# A nanobody against the ribonuclease P protein component

The binder, a nanobody, covers a helix and the neighboring strands and loops of the ribonuclease P protein component from Eubacteriales. This surface mixes aromatic and aliphatic side chains with arginines and lysines. All structures and binding outcomes here are computed, and none has been checked by experiment.

Target sequence: MIDKKKLILRKQSDFNRIYRRGYSRGSKYIVILYMKNRLDYTRVAFVASKKVGNSVERNRACRLMRESFRFLKEDIYKGYDIIFVARKSIILSGKEEVQKSMRQSLVQCNLIEKKYRENERRRD

Starting binder: QLQLVESGGGLVQAGGSMRLSCAASGSFDTFLMGWHRQAPGKQRELVAAIVEDFTFYDDSVKGRFTISRDNTKNTVYLQMNSLKVEDTAVYYCARKGLNQPNKPYWGQGTQVTVSS

Computed backbone of the complex, before any changes:
Amino acid sequence: MIDKKKLILRKQSDFNRIYRRGYSRGSKYIVILYMKNRLDYTRVAFVASKKVGNSVERNRACRLMRESFRFLKEDIYKGYDIIFVARKSIILSGKEEVQKSMRQSLVQCNLIEKKYRENERRRD
Amino acid sequence: QLQLVESGGGLVQAGGSMRLSCAASGSFDTFLMGWHRQAPGKQRELVAAIVEDFTFYDDSVKGRFTISRDNTKNTVYLQMNSLKVEDTAVYYCARKGLNQPNKPYWGQGTQVTVSS
Repeated sequence: MIDKKKLILRKQSDFNRIYRRGYSRGSKYIVILYMKNRLDYTRVAFVASKKVGNSVERNRACRLMRESFRFLKEDIYKGYDIIFVARKSIILSGKEEVQKSMRQSLVQCNLIEKKYRENERRRD
Repeated sequence: QLQLVESGGGLVQAGGSMRLSCAASGSFDTFLMGWHRQAPGKQRELVAAIVEDFTFYDDSVKGRFTISRDNTKNTVYLQMNSLKVEDTAVYYCARKGLNQPNKPYWGQGTQVTVSS
């Protein structure tokens, strides 16, 4: 049985390892911090600092990132620890914009399978 | 090429305060930035890190040191309070990013000496 709790970064020591040895890439709405782990699955965390906004705004930011991750997760490579950090700009965004920003960052870091929609190529 | 220049080090008595600055030649607003230190005979260790406004501190400095940044000046700061002799080290500023094969950009370092 896959325990969904295993897919969440929770231990401070795991966060500290990523801060010490990990890599970063930013996009319009998010920054990702990441590194390889020694597991056969990817673990994630979603964070927003107080400068993103008040508690309601921070909760919305984390929800947007979590929903975007759920949409993308089947394409994300296994074996990584990834922290998704909200940028202040996320306050003015919506679900589709955050999802696009997240995919772009993951592609740039070679953390996600590249997929192209067939209908975009057939139209012209 | 990104350049990082540390300043603000020097001699300070134990219990005192000091602020280090790290001026970058370019933007770092989407990168993980860090202060590291290397004491004589020891390996370089991360002291504090910042990405956006999210911060990390080594347990040895938590509550005494504060990392911050000013993106308009392309500068990262380390405010060091309640300094101890054990904080004596060369302090280095670093940036991690995508434009290198997995290695950070380092500054030249600034010496901090805490006397009892």

Numbering runs sequentially along each chain and follows no antibody scheme. Each variant is built on the running best and compared with it.

## CDR2 and CDR3 along the helix and strands

The first variant combines Y57→G in CDR2 with L98→I in CDR3. Binder Y57 has no stable target contact, while L98 rests against target R25 and C109. For binding to the target, the pair is predicted to be beneficial, and it becomes the running best. Binder I98 keeps target R25, leaves C109 and makes a backbone hydrogen bond to Y34. Binder G57 has no lasting partner, but T30 gains target V31 and R87 as some other contacts lapse. The loops may settle better, though neither substitution can be credited alone.

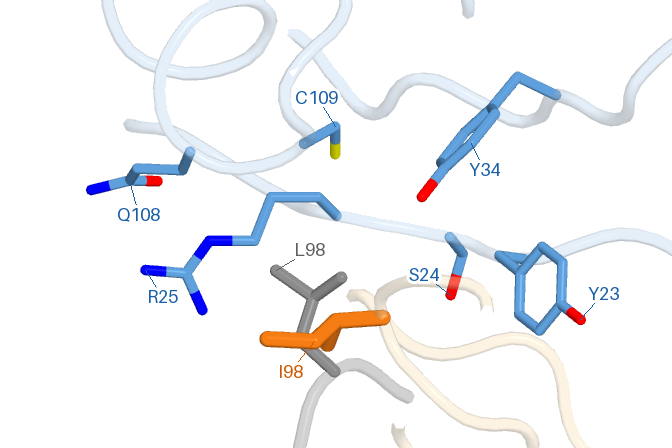
L98→I, with the old side chain gray, the new one orange, and target residues including R25, Y34 and C109 blue. Only one of the repeated predictions is pictured each time, with dashes for its possible hydrogen bonds; some don't hold up in repeat predictions, and the text doesn't count them.

F56→E replaces a CDR2 ring that lies against N16, Y19 and R20 of the target helix. Once it is introduced, the modelled interaction weakens. Of those target residues, only Y19 stays in contact with the glutamate. A carboxylate probably cannot replace the ring's broad surface, even with an arginine nearby.

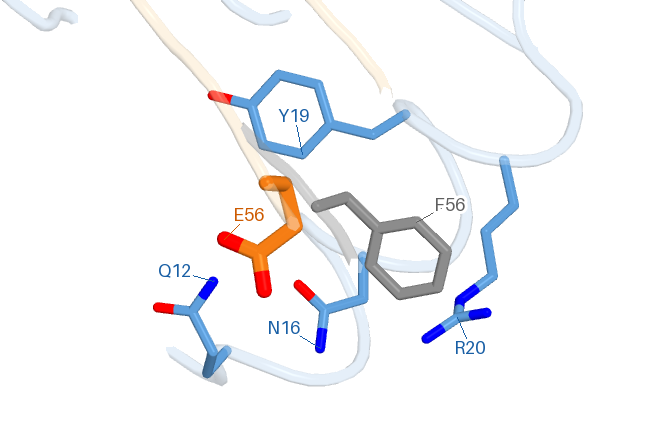
F56→E beside target Q12, N16, Y19 and R20.

N102→I changes a CDR3 residue that only grazes target Y23. Should it be made, recognition of the target is expected to continue essentially unaltered, so the running best stands. The isoleucine finds no steady partner and the pose shifts. Gains, such as binder L46 against target N16, may offset losses around binder T30 and L32.

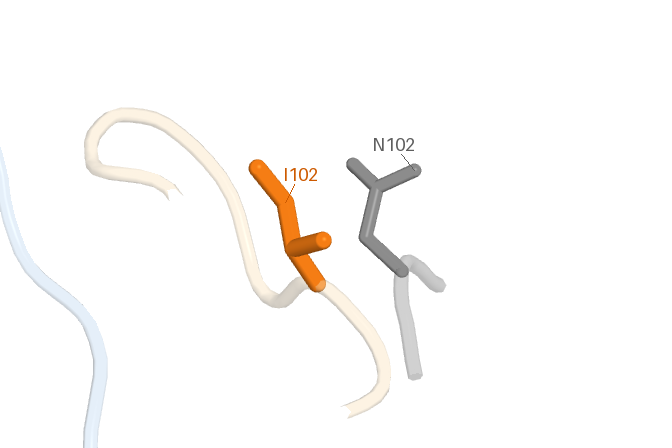
N102→I, with the old binder laid onto the new pose.

F56→S puts a small hydroxyl side chain where the binder's ring meets target N16, Y19 and R20. As a result, predicted affinity is lost. The serine hydrogen-bonds to target N16 and still touches Y19, but no longer R20, which also loses its salt bridge with binder D58. The new hydrogen bond apparently does not repay the missing aromatic packing.

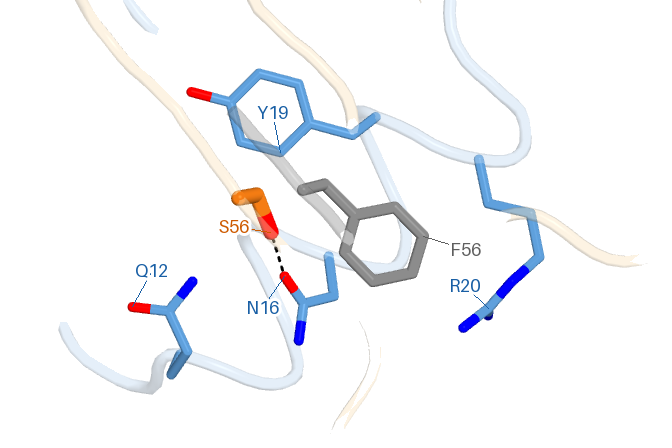
F56→S with target Q12, N16, Y19 and R20.

## The CDRs and the target's basic residues

D53→E lengthens a CDR2 acid that hydrogen-bonds to target S49 and leans on K51. Its computed effect on binding, judged against the running best, is neutral, and it is not kept. The glutamate touches both target residues, forming a salt bridge with K51 but giving up the hydrogen bond. This looks like an even trade.

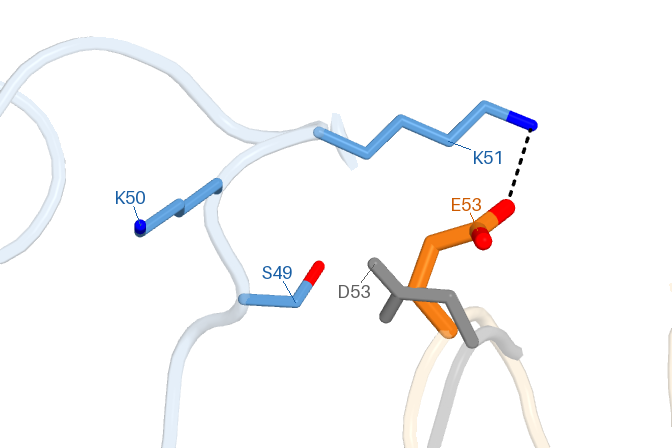
D53→E near target S49, K50 and K51.

The next variant carries T30→D in CDR1 with I98→Y and P101→G in CDR3. Binder T30 contacts target G26, V31 and R87; binder I98 meets target R25 and Y34; binder P101 has no stable partner. The combination is predicted to benefit binding and becomes the running best. Binder D30 forms a salt bridge with target R87 and a backbone hydrogen bond with G26. Binder Y98 keeps the isoleucine's contacts, and F31 gains target R25. Charge pairing plausibly helps, but the three substitutions are not tested separately.

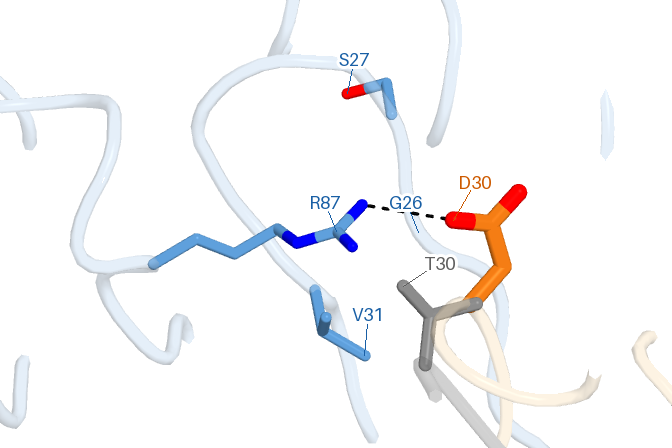
T30→D among target G26, S27, V31 and R87.

N99→T alters a CDR3 residue that hydrogen-bonds to the backbone of target Q108 and touches C109. With it in place, the modelled interaction persists much as before, and the asparagine stays. The threonine keeps target C109 without the hydrogen bond, suggesting that this bond contributes little.

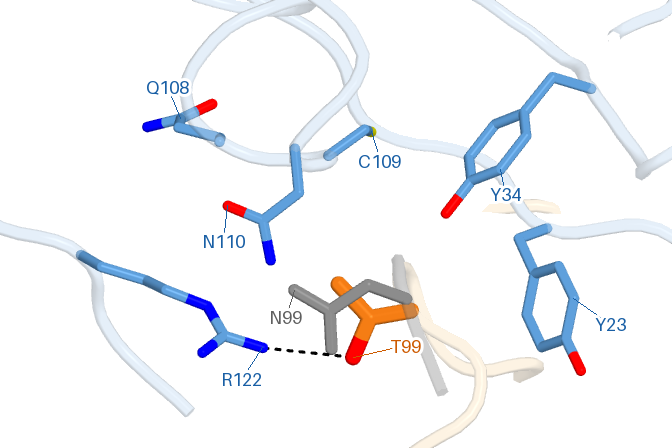
N99→T with target residues including Y34, Q108 and C109.

D58→G removes a CDR2 acid that forms a salt bridge with target R20. Should it be made, predicted recognition will stay about the same, and it is not carried forward. The glycine makes no lasting contact. The bridge may be worth little, as often happens when water competes for both charges.

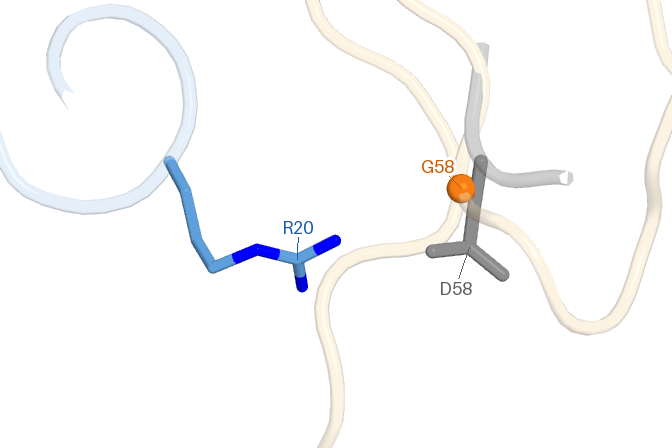
D58→G next to target R20.

## Where CDR2 and CDR3 meet the strands and loops

D53→L and Q100→M come together. Binder D53 engages target S49 and K51, while binder Q100, in CDR3, only brushes target Y23. As a result of the pair, computed affinity falls. Binder L53 reaches target K51, V52 and K88 and bonds to S49 through its backbone, and binder M100 remains marginal. However, binder E52 loses its packing against target V31 and V85. The leucine may suit this basic patch poorly and disturb its neighbor, though the methionine could share the blame.

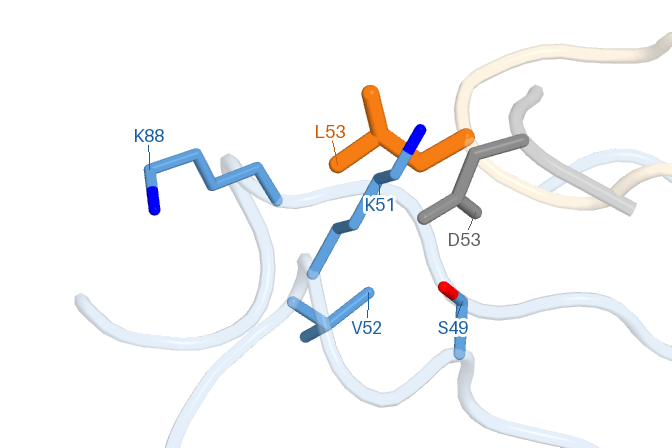
D53→L beside target S49, K51, V52 and K88.

Another variant joins D53→S, at the contact with target S49 and K51, to N99→W, at the contact with target Q108 and C109. Judged against the running best, the predicted effect is a large reduction in binding. The serine preserves the aspartate's contacts but lacks its charge. The tryptophan leaves its old partners for a backbone hydrogen bond to target Y34, and binder F31 parts from target R25. Lost charge, added bulk or both could be responsible.

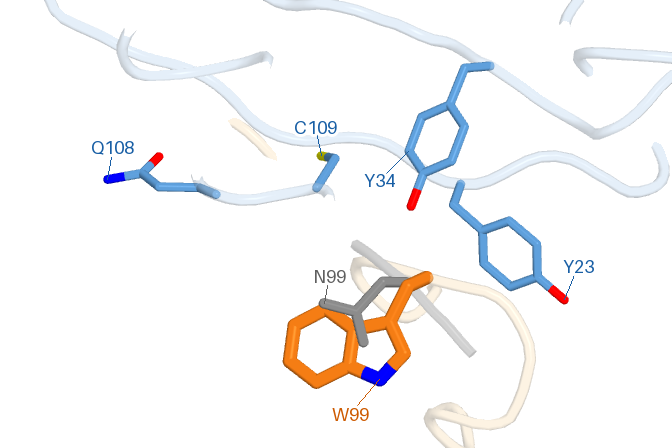
N99→W with target Y23, Y34, Q108 and C109.

V51→F enlarges a CDR2 side chain seated against V31 and L33 on the target's sheet. For binding, the substitution is predicted to be harmful. The ring touches target V31 and R87 but not L33, and binder E52 loses target V31 and V85. The site seems too tight to take a ring without displacing neighbors.

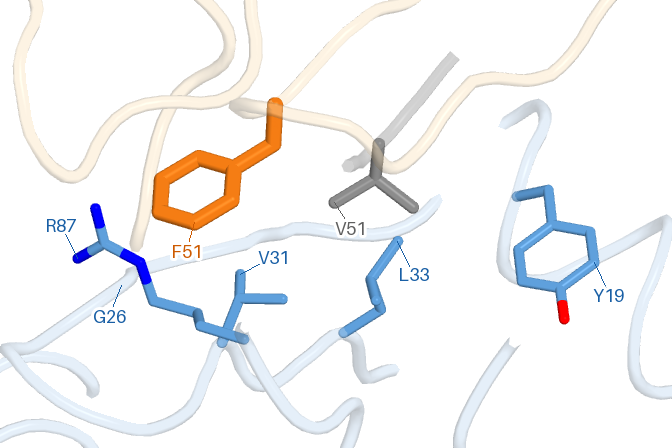
V51→F amid target residues including V31, L33 and R87.

V51→L and F56→L change the binder's contacts with target V31 and L33 and with target N16, Y19 and R20, respectively. Once both are introduced, the modelled interaction weakens sharply. Each leucine keeps its predecessor's partners, and elsewhere hydrogen bonds are merely exchanged, so the contacts do not explain the size of the drop. Shape may matter beyond hydrophobicity at either position or both.

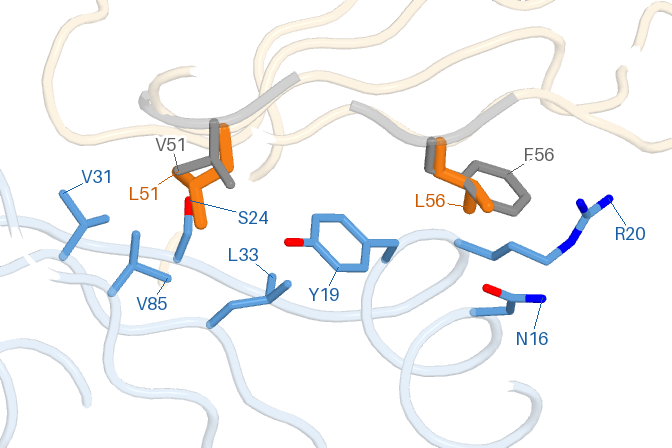
V51→L and F56→L with target residues including N16, Y19, R20, V31 and L33.

Q100→G strips a CDR3 side chain that has only fleeting contact with target Y23. Should it be made, recognition is expected to deteriorate. The glycine just skims target Q108, binder Y98 loses its backbone bond to target Y34, and binder L32 leaves target L33. With glycine already at binder position 101, the loop may become too flexible.

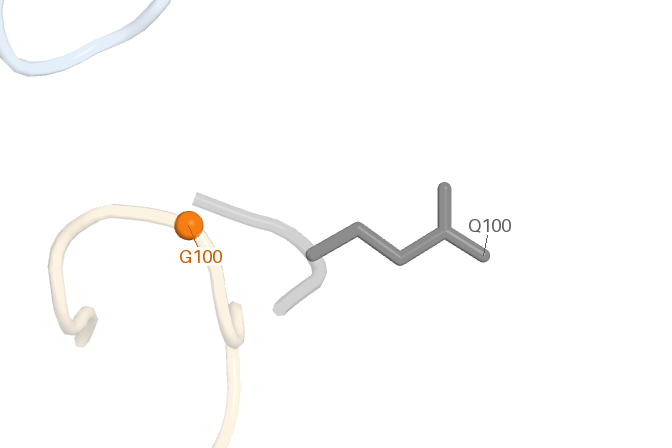
Q100→G, with the old binder superposed on the new pose.

## CDR1 and CDR2 between helix and sheet

M33→D places an acid at a CDR1 position with no stable target contact. As a result, a great deal of predicted affinity is gained, and this variant becomes the running best. The aspartate itself hardly reaches target Y19, but the pose shifts. Binder framework residue H36 now hydrogen-bonds to target Y19, and binder L46 settles against target N16 and Y19. Meanwhile binder D30 lets go of target G26, and binder F31 of target R25. The benefit is probably indirect, arising from a closer fit of the framework to the helix.

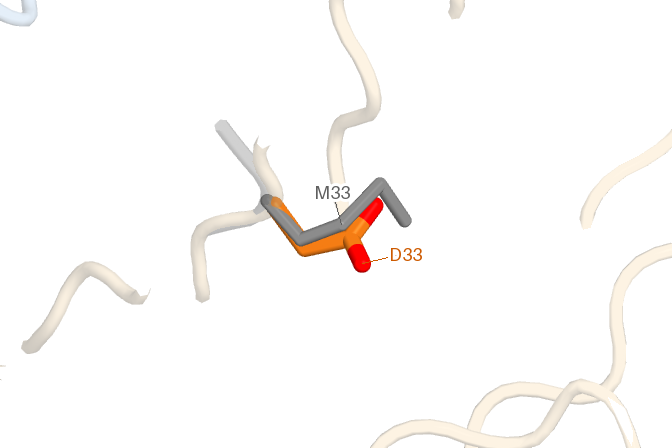
M33→D, with the old binder overlaid on the new pose.

E52→M replaces a CDR2 glutamate that lies against target V31, V85 and R87, forms salt bridges with K51 and R87, and bonds through its backbone to S49. The computed effect on binding, against the running best, is a large reduction. The methionine retains only target V85, and binder H36 loses its bond to target Y19. Glutamate likely fits because its carbon chain covers the valines while its charge pairs with the basic residues.

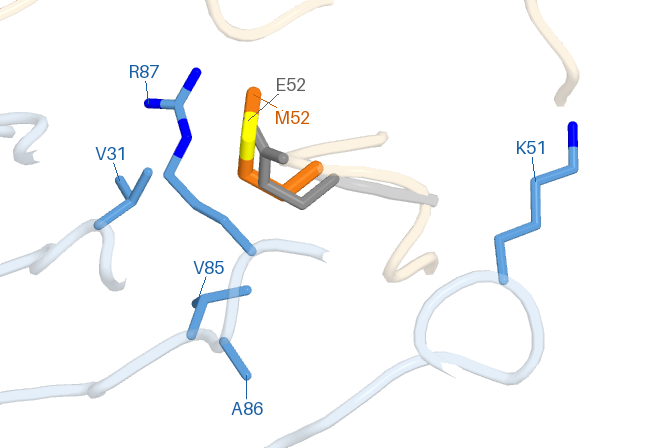
E52→M among target V31, K51, V85, A86 and R87.

D33→E, E52→T and D53→F are made together. Binder D33 grazes target Y19, binder E52 spans the target's valines and its K51 and R87, and binder D53 touches target K51. For binding, the set is predicted to be harmful. Binder E33 and F53 keep their predecessors' contacts, but T52 makes only glancing ones with no salt bridges, and H36 loses its bond to target Y19. Removing the glutamate at position 52 is a likely cause, given the methionine result, although this variant does not isolate it.

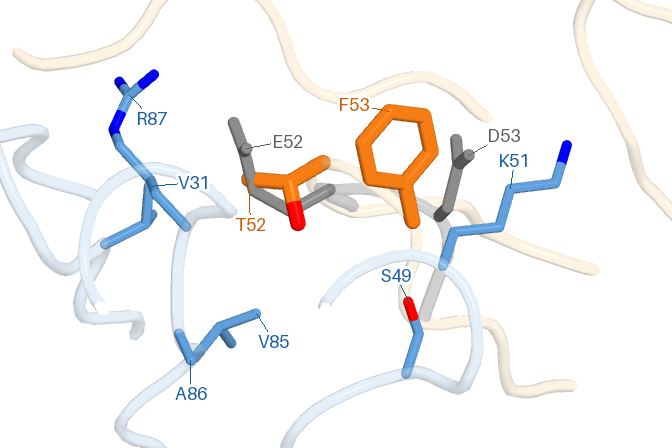
E52→T and D53→F with target V31, S49, K51, V85, A86 and R87.

## The whole interface

The best design overall carries T30→D, M33→D, Y57→G, L98→Y (by way of isoleucine) and P101→G. It is predicted to bind far better than the start, with a confidently modelled interface.

Final binder: QLQLVESGGGLVQAGGSMRLSCAASGSFDDFLDGWHRQAPGKQRELVAAIVEDFTFGDDSVKGRFTISRDNTKNTVYLQMNSLKVEDTAVYYCARKGYNQGNKPYWGQGTQVTVSS

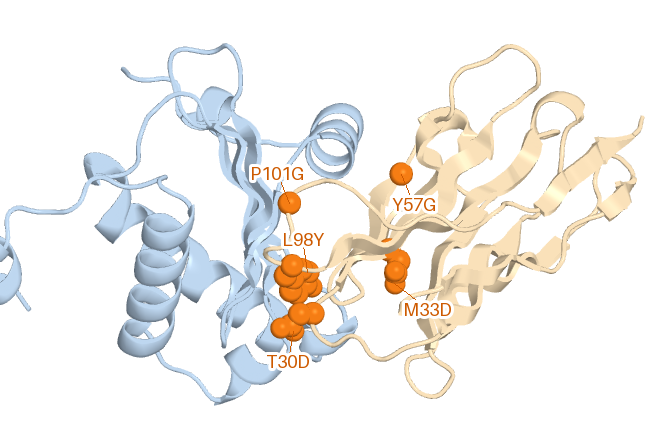
The final complex, with the target pale blue, the binder pale orange and side chains that differ from the start as orange spheres.

The predictions favor a binder that covers the target helix around Y19. Binder F56 supplies an aromatic face to target F15, N16 and Y19, supported by hydrophobic binder residues L32, L46 and F54 and by hydrogen bonds from H36 and the G57 backbone. Aspartate at binder position 33 favors this pose while making little contact itself.

Over the sheet, they favor a compact valine at binder position 51 and acids facing target K51 and R87, above all binder E52, accompanied by D30 and D53. Glutamate is also tolerated at position 53. In the final pose, binder Y98, N99 and N102 follow the target stretch from R21 to G26, although the binder's asparagines, like its D58, appear replaceable earlier in the series.

The predictions disfavor polar replacements for binder F56, a ring at 51, loss of the acid at 52 and glycine at 100. Paired leucines at 51 and 56 also fare poorly, as does every tested combination that removes the charge at 53.